Designing a small binder for an AraC/XylS-type domain

A tryptophan sits on a helix in the middle of this binding site, with methionines and arginines around it. The target is an HTH araC/xylS-type domain-containing protein from Actinomycetes, possibly just one domain of it.

Target sequence: MSGSPSGELDVRLLAAMDVLRDRAVPIPVLAATVGLSPQRLRALARDQVGMPLARWRVWAQLRRAADALQAGEPPAQAAVTAGFADQAHLTRRMRDMMGLTPAAVLPVLRDQPRRAT

Starting minibinder, 63 residues: MSLAEIMKKRVKKYAKELKKKTERAKKAAEALEKALEKAPDDDESLADLIFTTPDVLTKPYPS

Structure prediction before any mutation:
């Protein structure tokens, strides 16, 4: 039997990624929520998407931070809402992942009155 | 380099990385490149794109 069919994602992996989009949850909790071990969930992300699950989780956190900033939360609060330890932690992750800082992008985010979810 | 150029470069870099992975990731990279072409060339539209870039990996096929 060959590997996974080309272009398909496991429905449990999709569900896990959807949960991360909405909530900051630890990987063991996430895996349990979708009926997988953490090891198996990580393997699915690597094999089917090509992205480590930890990287996906950080990106989801950055998106939640951007949503919070757009909604009017101050940067320090937006960082905590998104699941970062503090604003400095948010800034480091955003720079590493996107090449941006919250300060640089904040005026742009707040010129958009509504963001579709 | 402008903010818009930084964002476009990062989206293109991400698409290039995805093309080297799985067939699903390659299709997602193509969708991302199309989204970049369609996006208005302003900071607001590009910021929206960069923060939602990973969604192309999890979006179900259209019904």
């Amino acid at each position: 039997m060959s590997g996974s069919p080309s272009g398909e994602l496991d429905v449990r992996l999709l569900a896990a990624m959807d949960v991360l989009r909405d909530r900051a949850v630890p990987i063991p909790v996430l895996a349990a929520t979708v009926g997988l071990s953490p090891q198996r969930l990580r393997a699915l992300a690597r094999d089917q998407v090509g992205m480590p699950l930890a990287r996906w989780r950080v990106w989801a956190q950055l998106r939640r931070a951007a949503d919070a900033l757009q909604a009017g939360e101050p940067p320090a609060q937006a960082a905590v809402t998104a699941g970062f330890a503090d604003q400095a932690h948010l800034t480091r992750r955003m720079r590493d992942m996107m090449g941006l800082t919250p300060a640089a992008v904040l005026p742009v985010l707040r010129d958009q009155p509504r963001r579709a979810t | 380099m402008s903010l818009a150029e930084i964002m476009k470069k990062r989206v293109k870099k991400y698409a290039k990385e995805l093309k080297k992975k799985t067939e699903r990731a390659k299709k997602a990279a193509e969708a991302l490149e199309k989204a970049l072409e369609k996006a208005p060339d302003d900071d607001e539209s590009l910021a929206d794109l960069i923060f939602t870039t990973p969604d192309v990996l999890t979006k179900p096929y259209p019904s």

That tryptophan, the target's Trp59, initially meets Tyr14 on the binder's first helix and Thr53 and Pro54 on its third. Each design below mutates the parent, meaning the best design so far, and is compared with it. All structures and outcomes here are a model's predictions, plausible but untested by experiment.

Problem: What does R10Q+D55N, removing a charge each from the first and third helices, do?

Solution: The pair is predicted to be harmful, so the parent stays. Binder Arg10 hydrogen-bonds to the backbone of target Asp96 and Met97, while binder Asp55 forms salt bridges with target Arg21 and Arg63. The mutant cannot be placed reliably, so losing these links is only a possible cause.

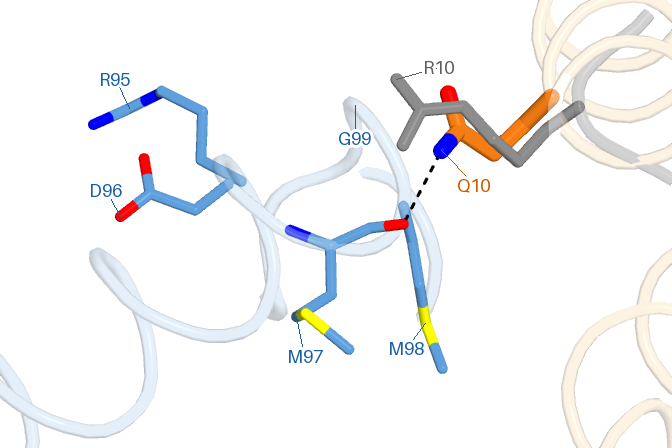
R10Q, with the old side chain gray, the new one orange, and target residues Arg95 to Gly99 blue. Here and below, any dashes link polar atoms that lie close in one sampled model; the text follows the consensus of the predictions, so the two can differ.

Problem: How does P62L, in the binder's tail, fare?

Solution: It is predicted to be helpful and is kept. Pro62 has no stable partner, and leucine only grazes target Leu14, but neighboring binder Tyr61 gains contact with target Leu9. Removing proline's backbone constraint may let the tail settle better.

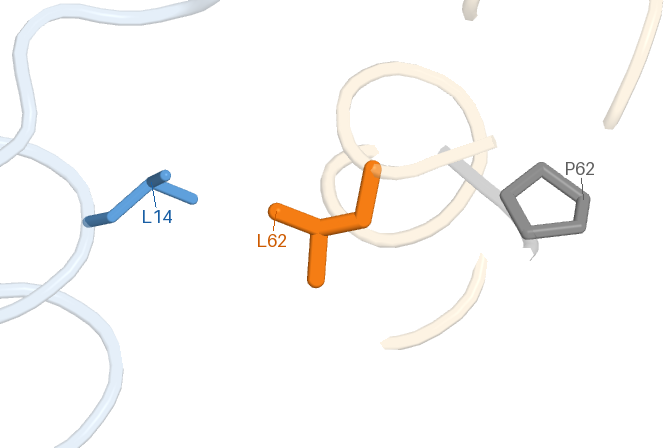
P62L near target Leu14, with the old binder overlaid on the new pose.

Problem: What follows from P54V in the third helix?

Solution: Valine is predicted to be helpful, and this design becomes the parent. Proline lies against target Trp56 and Trp59, whereas valine meets Trp59 and Arg63. The binder shifts, bringing its Ile6 onto target Leu100 and its Met7 onto target Met98. A more regular helix or the new seating could explain the gain.

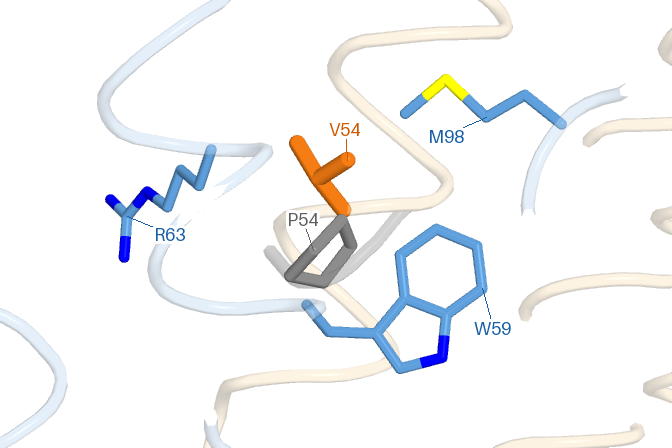
P54V by target Trp59, Arg63 and Met98, with the old binder overlaid on the new pose.

Problem: Does A47S, adding a hydroxyl to the third helix, matter?

Solution: It is predicted to be harmless but no improvement, and is not kept. Either residue touches target Leu109 and Gln112 and hydrogen-bonds with the latter, so the two small side chains seem interchangeable.

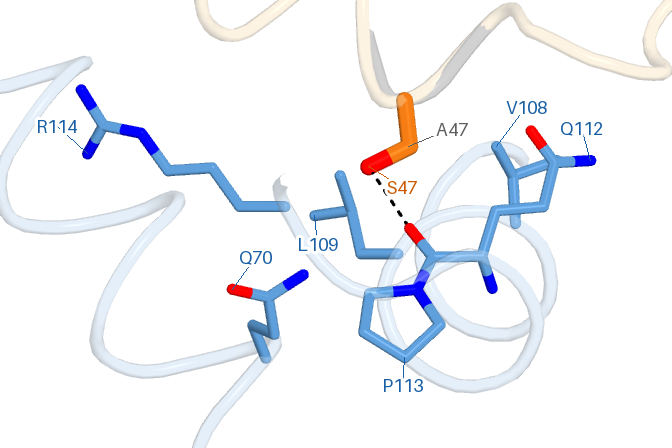
A47S among target Val108, Leu109 and Gln112.

Problem: What about Y14D+K21G, in the first helix and the loop after it?

Solution: Together they are predicted to be helpful, and both carry forward. Tyr14 touches target Trp59 and Met97, bonding to the latter's backbone. Asp14 instead hydrogen-bonds to Trp59, touches target Met51 and takes over from binder Glu17 in a salt bridge with target Arg55. Lys21 rests on target Gly50, which glycine merely brushes. Aspartate's ability to serve both an indole NH and a positive charge is an attractive explanation, though neither mutation is tested alone.

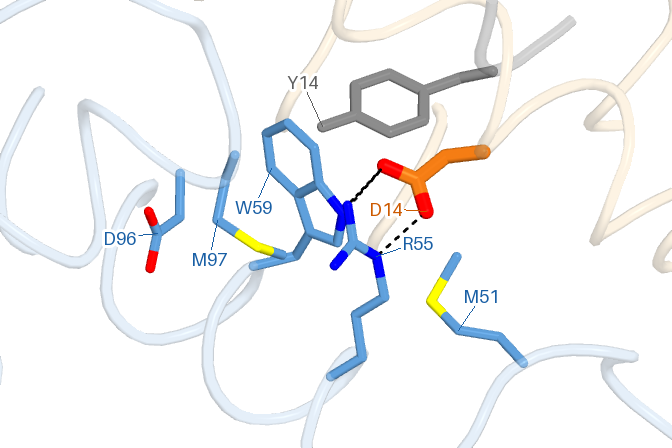
Y14D with target Met51, Arg55, Trp59 and Met97.

Problem: What happens when D48N neutralizes a third-helix charge?

Solution: The prediction is neutral, and the parent stands. Neither side chain holds a lasting contact with the target in this comparison, which probably explains the indifference.

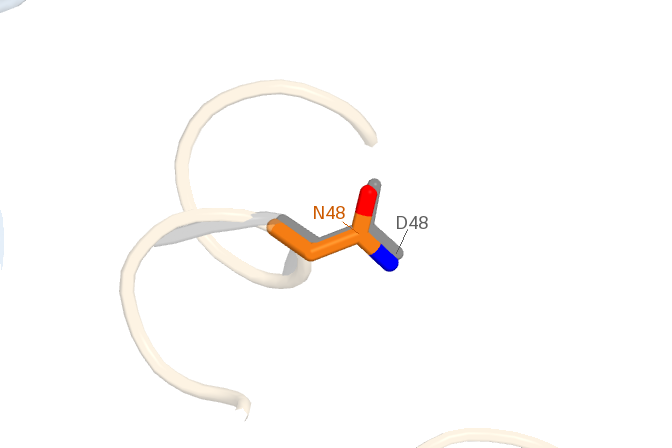
D48N, with no target residue near enough to draw.

Problem: How does T58S, late in the third helix, turn out?

Solution: This mutation is predicted to be harmful and is dropped. Thr58 nestles against target Trp56, Trp59 and Ala60, its backbone bonding to target Arg21. Serine's backbone bonds to Trp56 instead, and its packing moves from Trp56 to target Arg63. Threonine's extra methyl group may help seat this end of the helix.

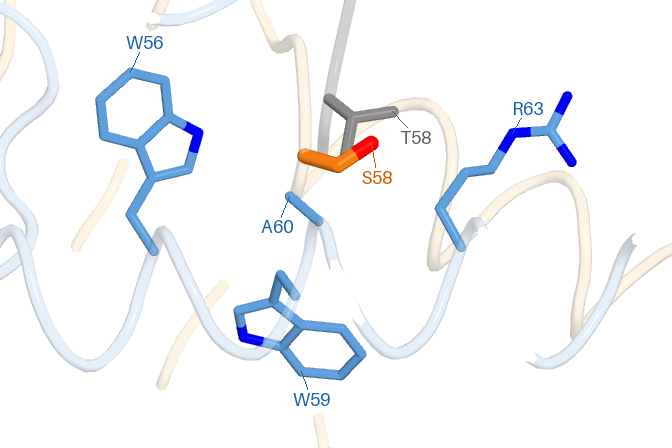
T58S beside target Trp56, Trp59, Ala60 and Arg63.

Problem: What comes of T22S+L62R, in the first loop and the tail?

Solution: The combination is predicted to be helpful and gives a new parent. Ser22 preserves threonine's contact with target Gly7 and its hydrogen bonds to the backbone of target Gln48. Where Leu62 only skims target Arg21, Arg62 lies on target Leu14 and forms a salt bridge with target Asp18, despite Arg21's nearby positive charge. Binder Ser63 also gains a hydrogen bond to target Glu8. The contacts change most in the tail, but the credit belongs to the pair.

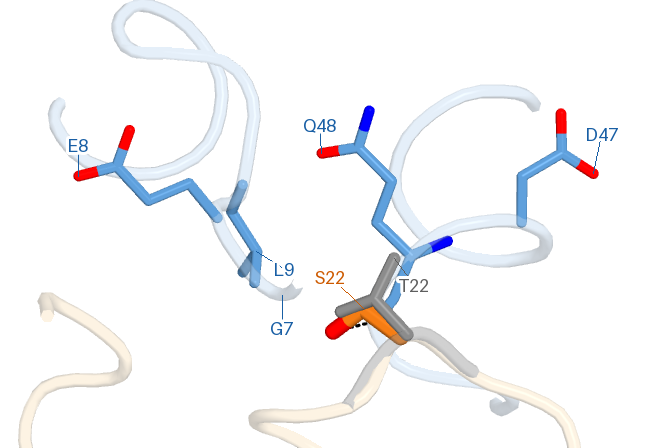
T22S near target Gly7, Glu8 and Gln48.

Problem: How does the site respond to two aromatics, S22W+R24Y, around the start of the second helix?

Solution: They are predicted to be harmful, and neither is kept. Trp22 touches more of the target's N-terminus but lacks serine's side-chain bond to the backbone of target Gln48. Tyr24 meets target Leu9 as arginine does. The binder's tail also loses contacts with target Leu14 and Glu8, suggesting that the added bulk disturbs it.

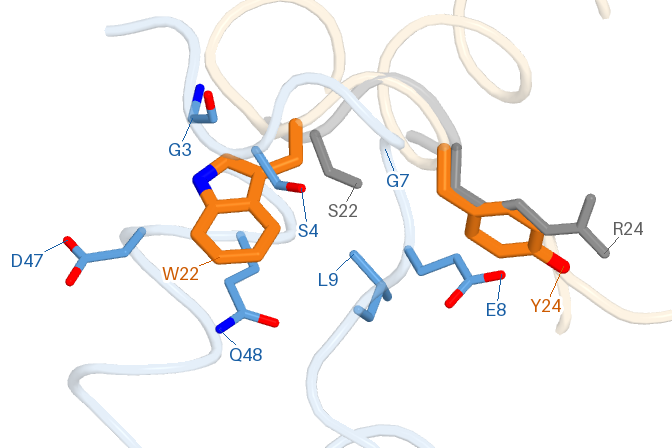
S22W+R24Y with target Gly3, Gly7, Glu8, Leu9 and Gln48.

Problem: What if A47S returns with a first-helix mutation, as I6K+A47S?

Solution: This design is predicted to be harmless, without displacing the parent. Ile6 rests on target Gly99, which lysine hardly reaches, while Ser47 adds target Val108 and Gln112 to alanine's contact with Leu109. The effects may be small or may cancel.

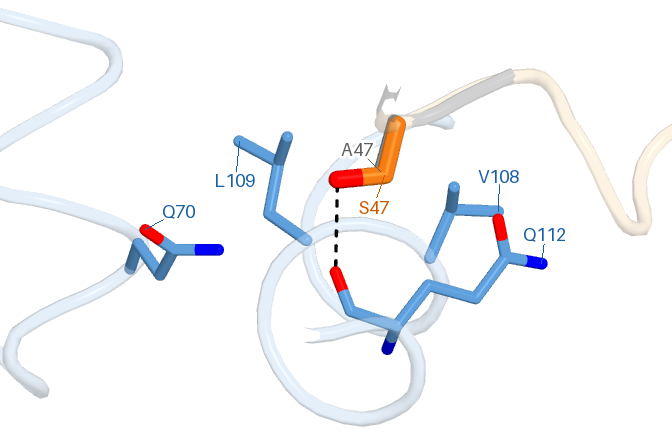
A47S next to target Gln70, Val108, Leu109 and Gln112.

Problem: What is the effect of G21E+L46F, in the first loop and third helix?

Solution: It is predicted to be very harmful and is discarded. In the parent, Gly21 skirts target residues Asp47 to Gly50, and Leu46 sits against target Val108. Larger side chains might crowd either spot, but the mutant has no trustworthy placement, so contacts cannot settle the cause.

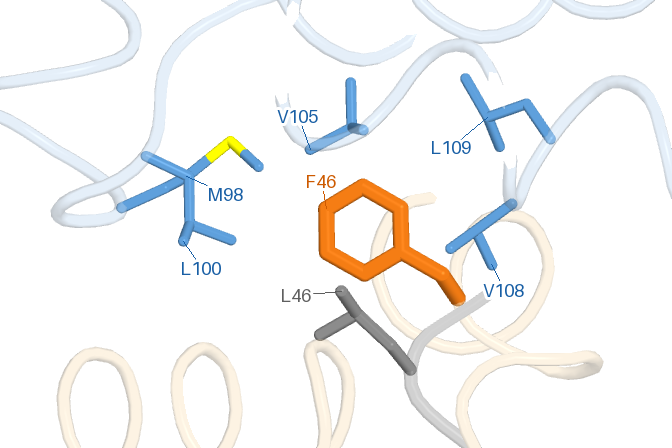
L46F near target Leu100, Val105, Val108 and Leu109.

Problem: What does reversing a first-helix charge with E17K do?

Solution: The reversal is predicted to be harmless, though it is not adopted. Both side chains touch target Met51, and lysine also lies against target Arg55. Its extra packing may offset the repulsion between like charges.

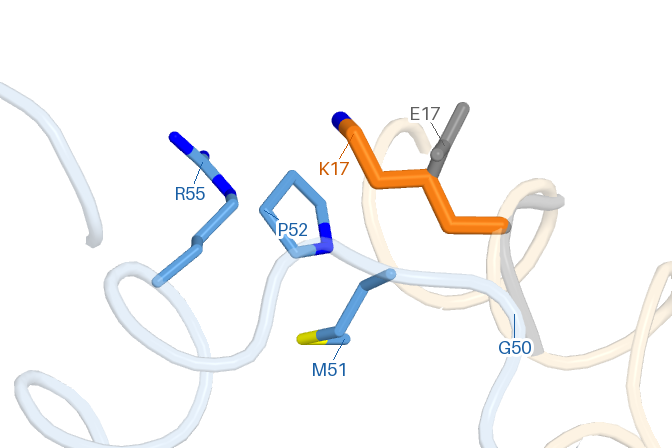
E17K beside target Met51 and Arg55.

Problem: How do two hydrophobic replacements, D14I+G21F, compare with the parent?

Solution: They are predicted to be strongly harmful, so the parent remains. Ile14 still touches target Trp59 but cannot reproduce aspartate's hydrogen bond to it or the salt bridge with target Arg55. Phe21 gains packing against target Gly50 and Pro52, while binder Ser22 loses its backbone pairing with target Gln48. Added nonpolar surface apparently fails to repay those polar losses.

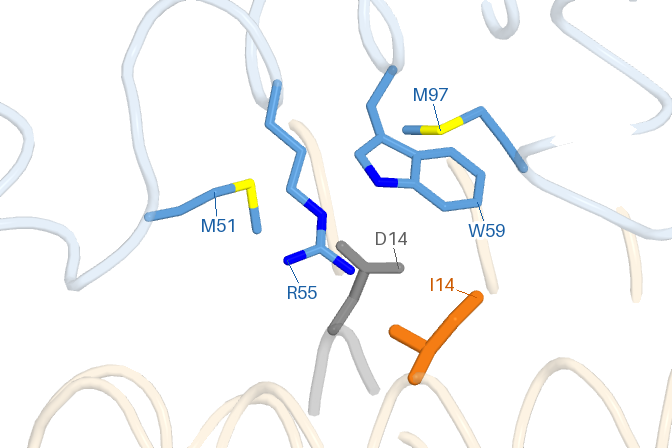
D14I among target Met51, Arg55, Trp59 and Met97.

Problem: Does the picture change when E17K gains a third-helix partner, in E17K+E44Y?

Solution: The predicted effect is neutral, and the parent is retained. Lys17 again adds contact with target Arg55. Binder position 44 bonds to target Gln112 through its backbone, which tyrosine can supply as well as glutamate.

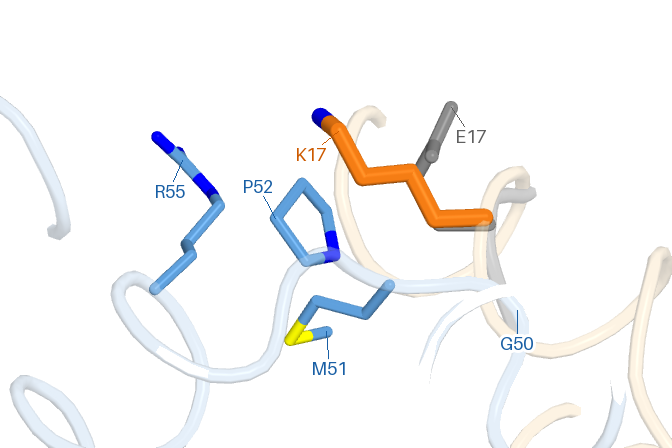
E17K with target Gly50, Met51, Pro52 and Arg55.

Problem: Where does D48E+L57Q, within the third helix, lead?

Solution: This pair is predicted to be very harmful and is set aside. In the current parent, Asp48 forms a salt bridge with target Arg115, which glutamate does not maintain. Gln57 stays against target Trp59 but loses leucine's backbone bond to target Trp56, and binder Val11 and Asp14 lose links to Trp59. A polar amide may suit this aromatic neighborhood poorly, although either mutation could contribute.

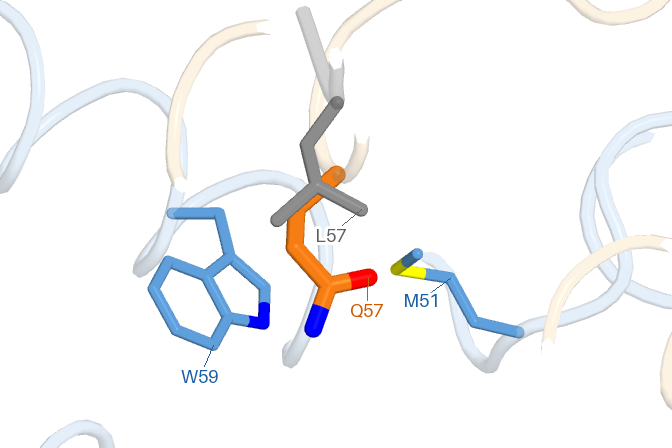
L57Q by target Met51 and Trp59.

Problem: What should we expect from E44Q+Y61I, in the third helix and tail?

Solution: The mutations are predicted to be harmful and are not carried forward. Tyr61 spans target Leu9, Met17 and Trp56, whereas the shorter isoleucine reaches only Leu9. Gln44 gives up the backbone bond to target Gln112. Either loss could matter.

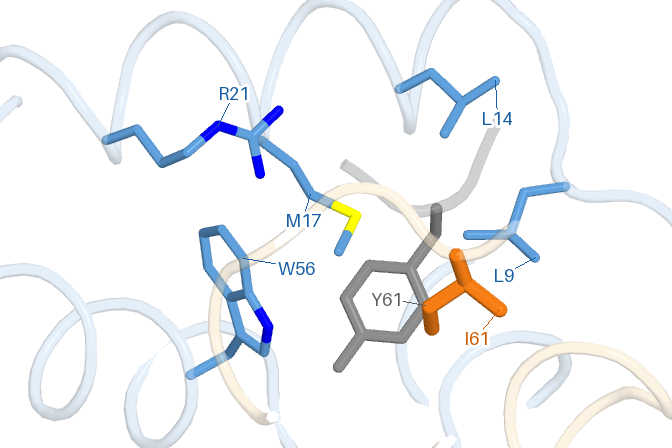
Y61I near target Leu9, Met17 and Trp56.

Problem: How does V11F+T58L, enlarging a side chain in both the first and third helices, fare?

Solution: It is predicted to be severely harmful, leaving the parent in place. Phe11 touches target Trp59 as valine does, and Leu58 keeps threonine's partners while adding target Arg63. However, binder Asp14 loses its hydrogen bond to Trp59, so extra bulk may distort the fit around that ring.

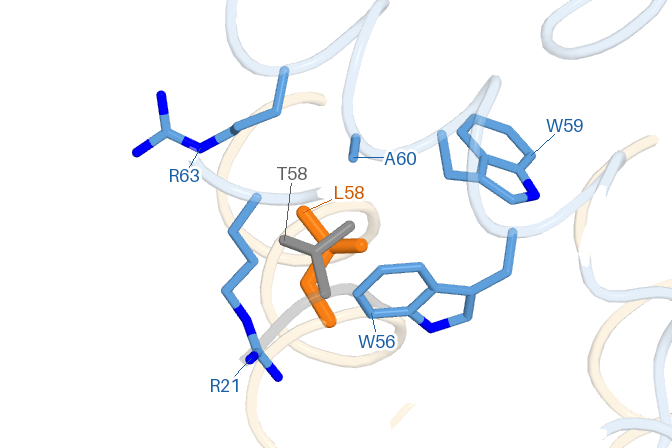
T58L with target Arg21, Trp56, Trp59, Ala60 and Arg63.

The best design overall carries Y14D+K21G+T22S+P54V+P62R, with position 62 passing through leucine. It is predicted to be far better than the start, and its interface is modelled with confidence.

Final sequence: MSLAEIMKKRVKKDAKELKKGSERAKKAAEALEKALEKAPDDDESLADLIFTTVDVLTKPYRS

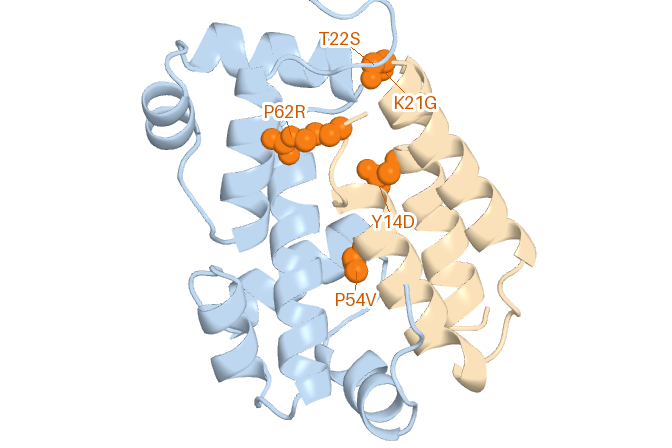
The final complex, with the target pale blue, the binder pale orange and side chains that differ from the start as orange spheres.

What does this target want? The predictions favor a binder that surrounds target Trp59 with moderately sized side chains: Val11, Val54, Leu57 and Thr58. They also favor complementary charges around that center, with binder Asp14 facing target Arg55 and Trp59, binder Asp55 facing target Arg63 and Arg114, and binder Arg62 facing target Asp18. Farther out, the preferred binder uses Arg10 and Ser22 to hydrogen-bond to target backbone, keeps glycine at 21 and leucine at 46, and lays Tyr61 across a hydrophobic patch. Several of these preferences rest on paired mutations and remain inferences.

Binder positions 17 and 47 appear tolerant of the changes tried. The predictions argue against proline at 54 or 62 and against trimming Thr58. With less certainty about individual blame, they also discourage bulk at 11, 21, 22, 46 or 58, a polar residue at 57, and removing the charges at 10, 14 and 55.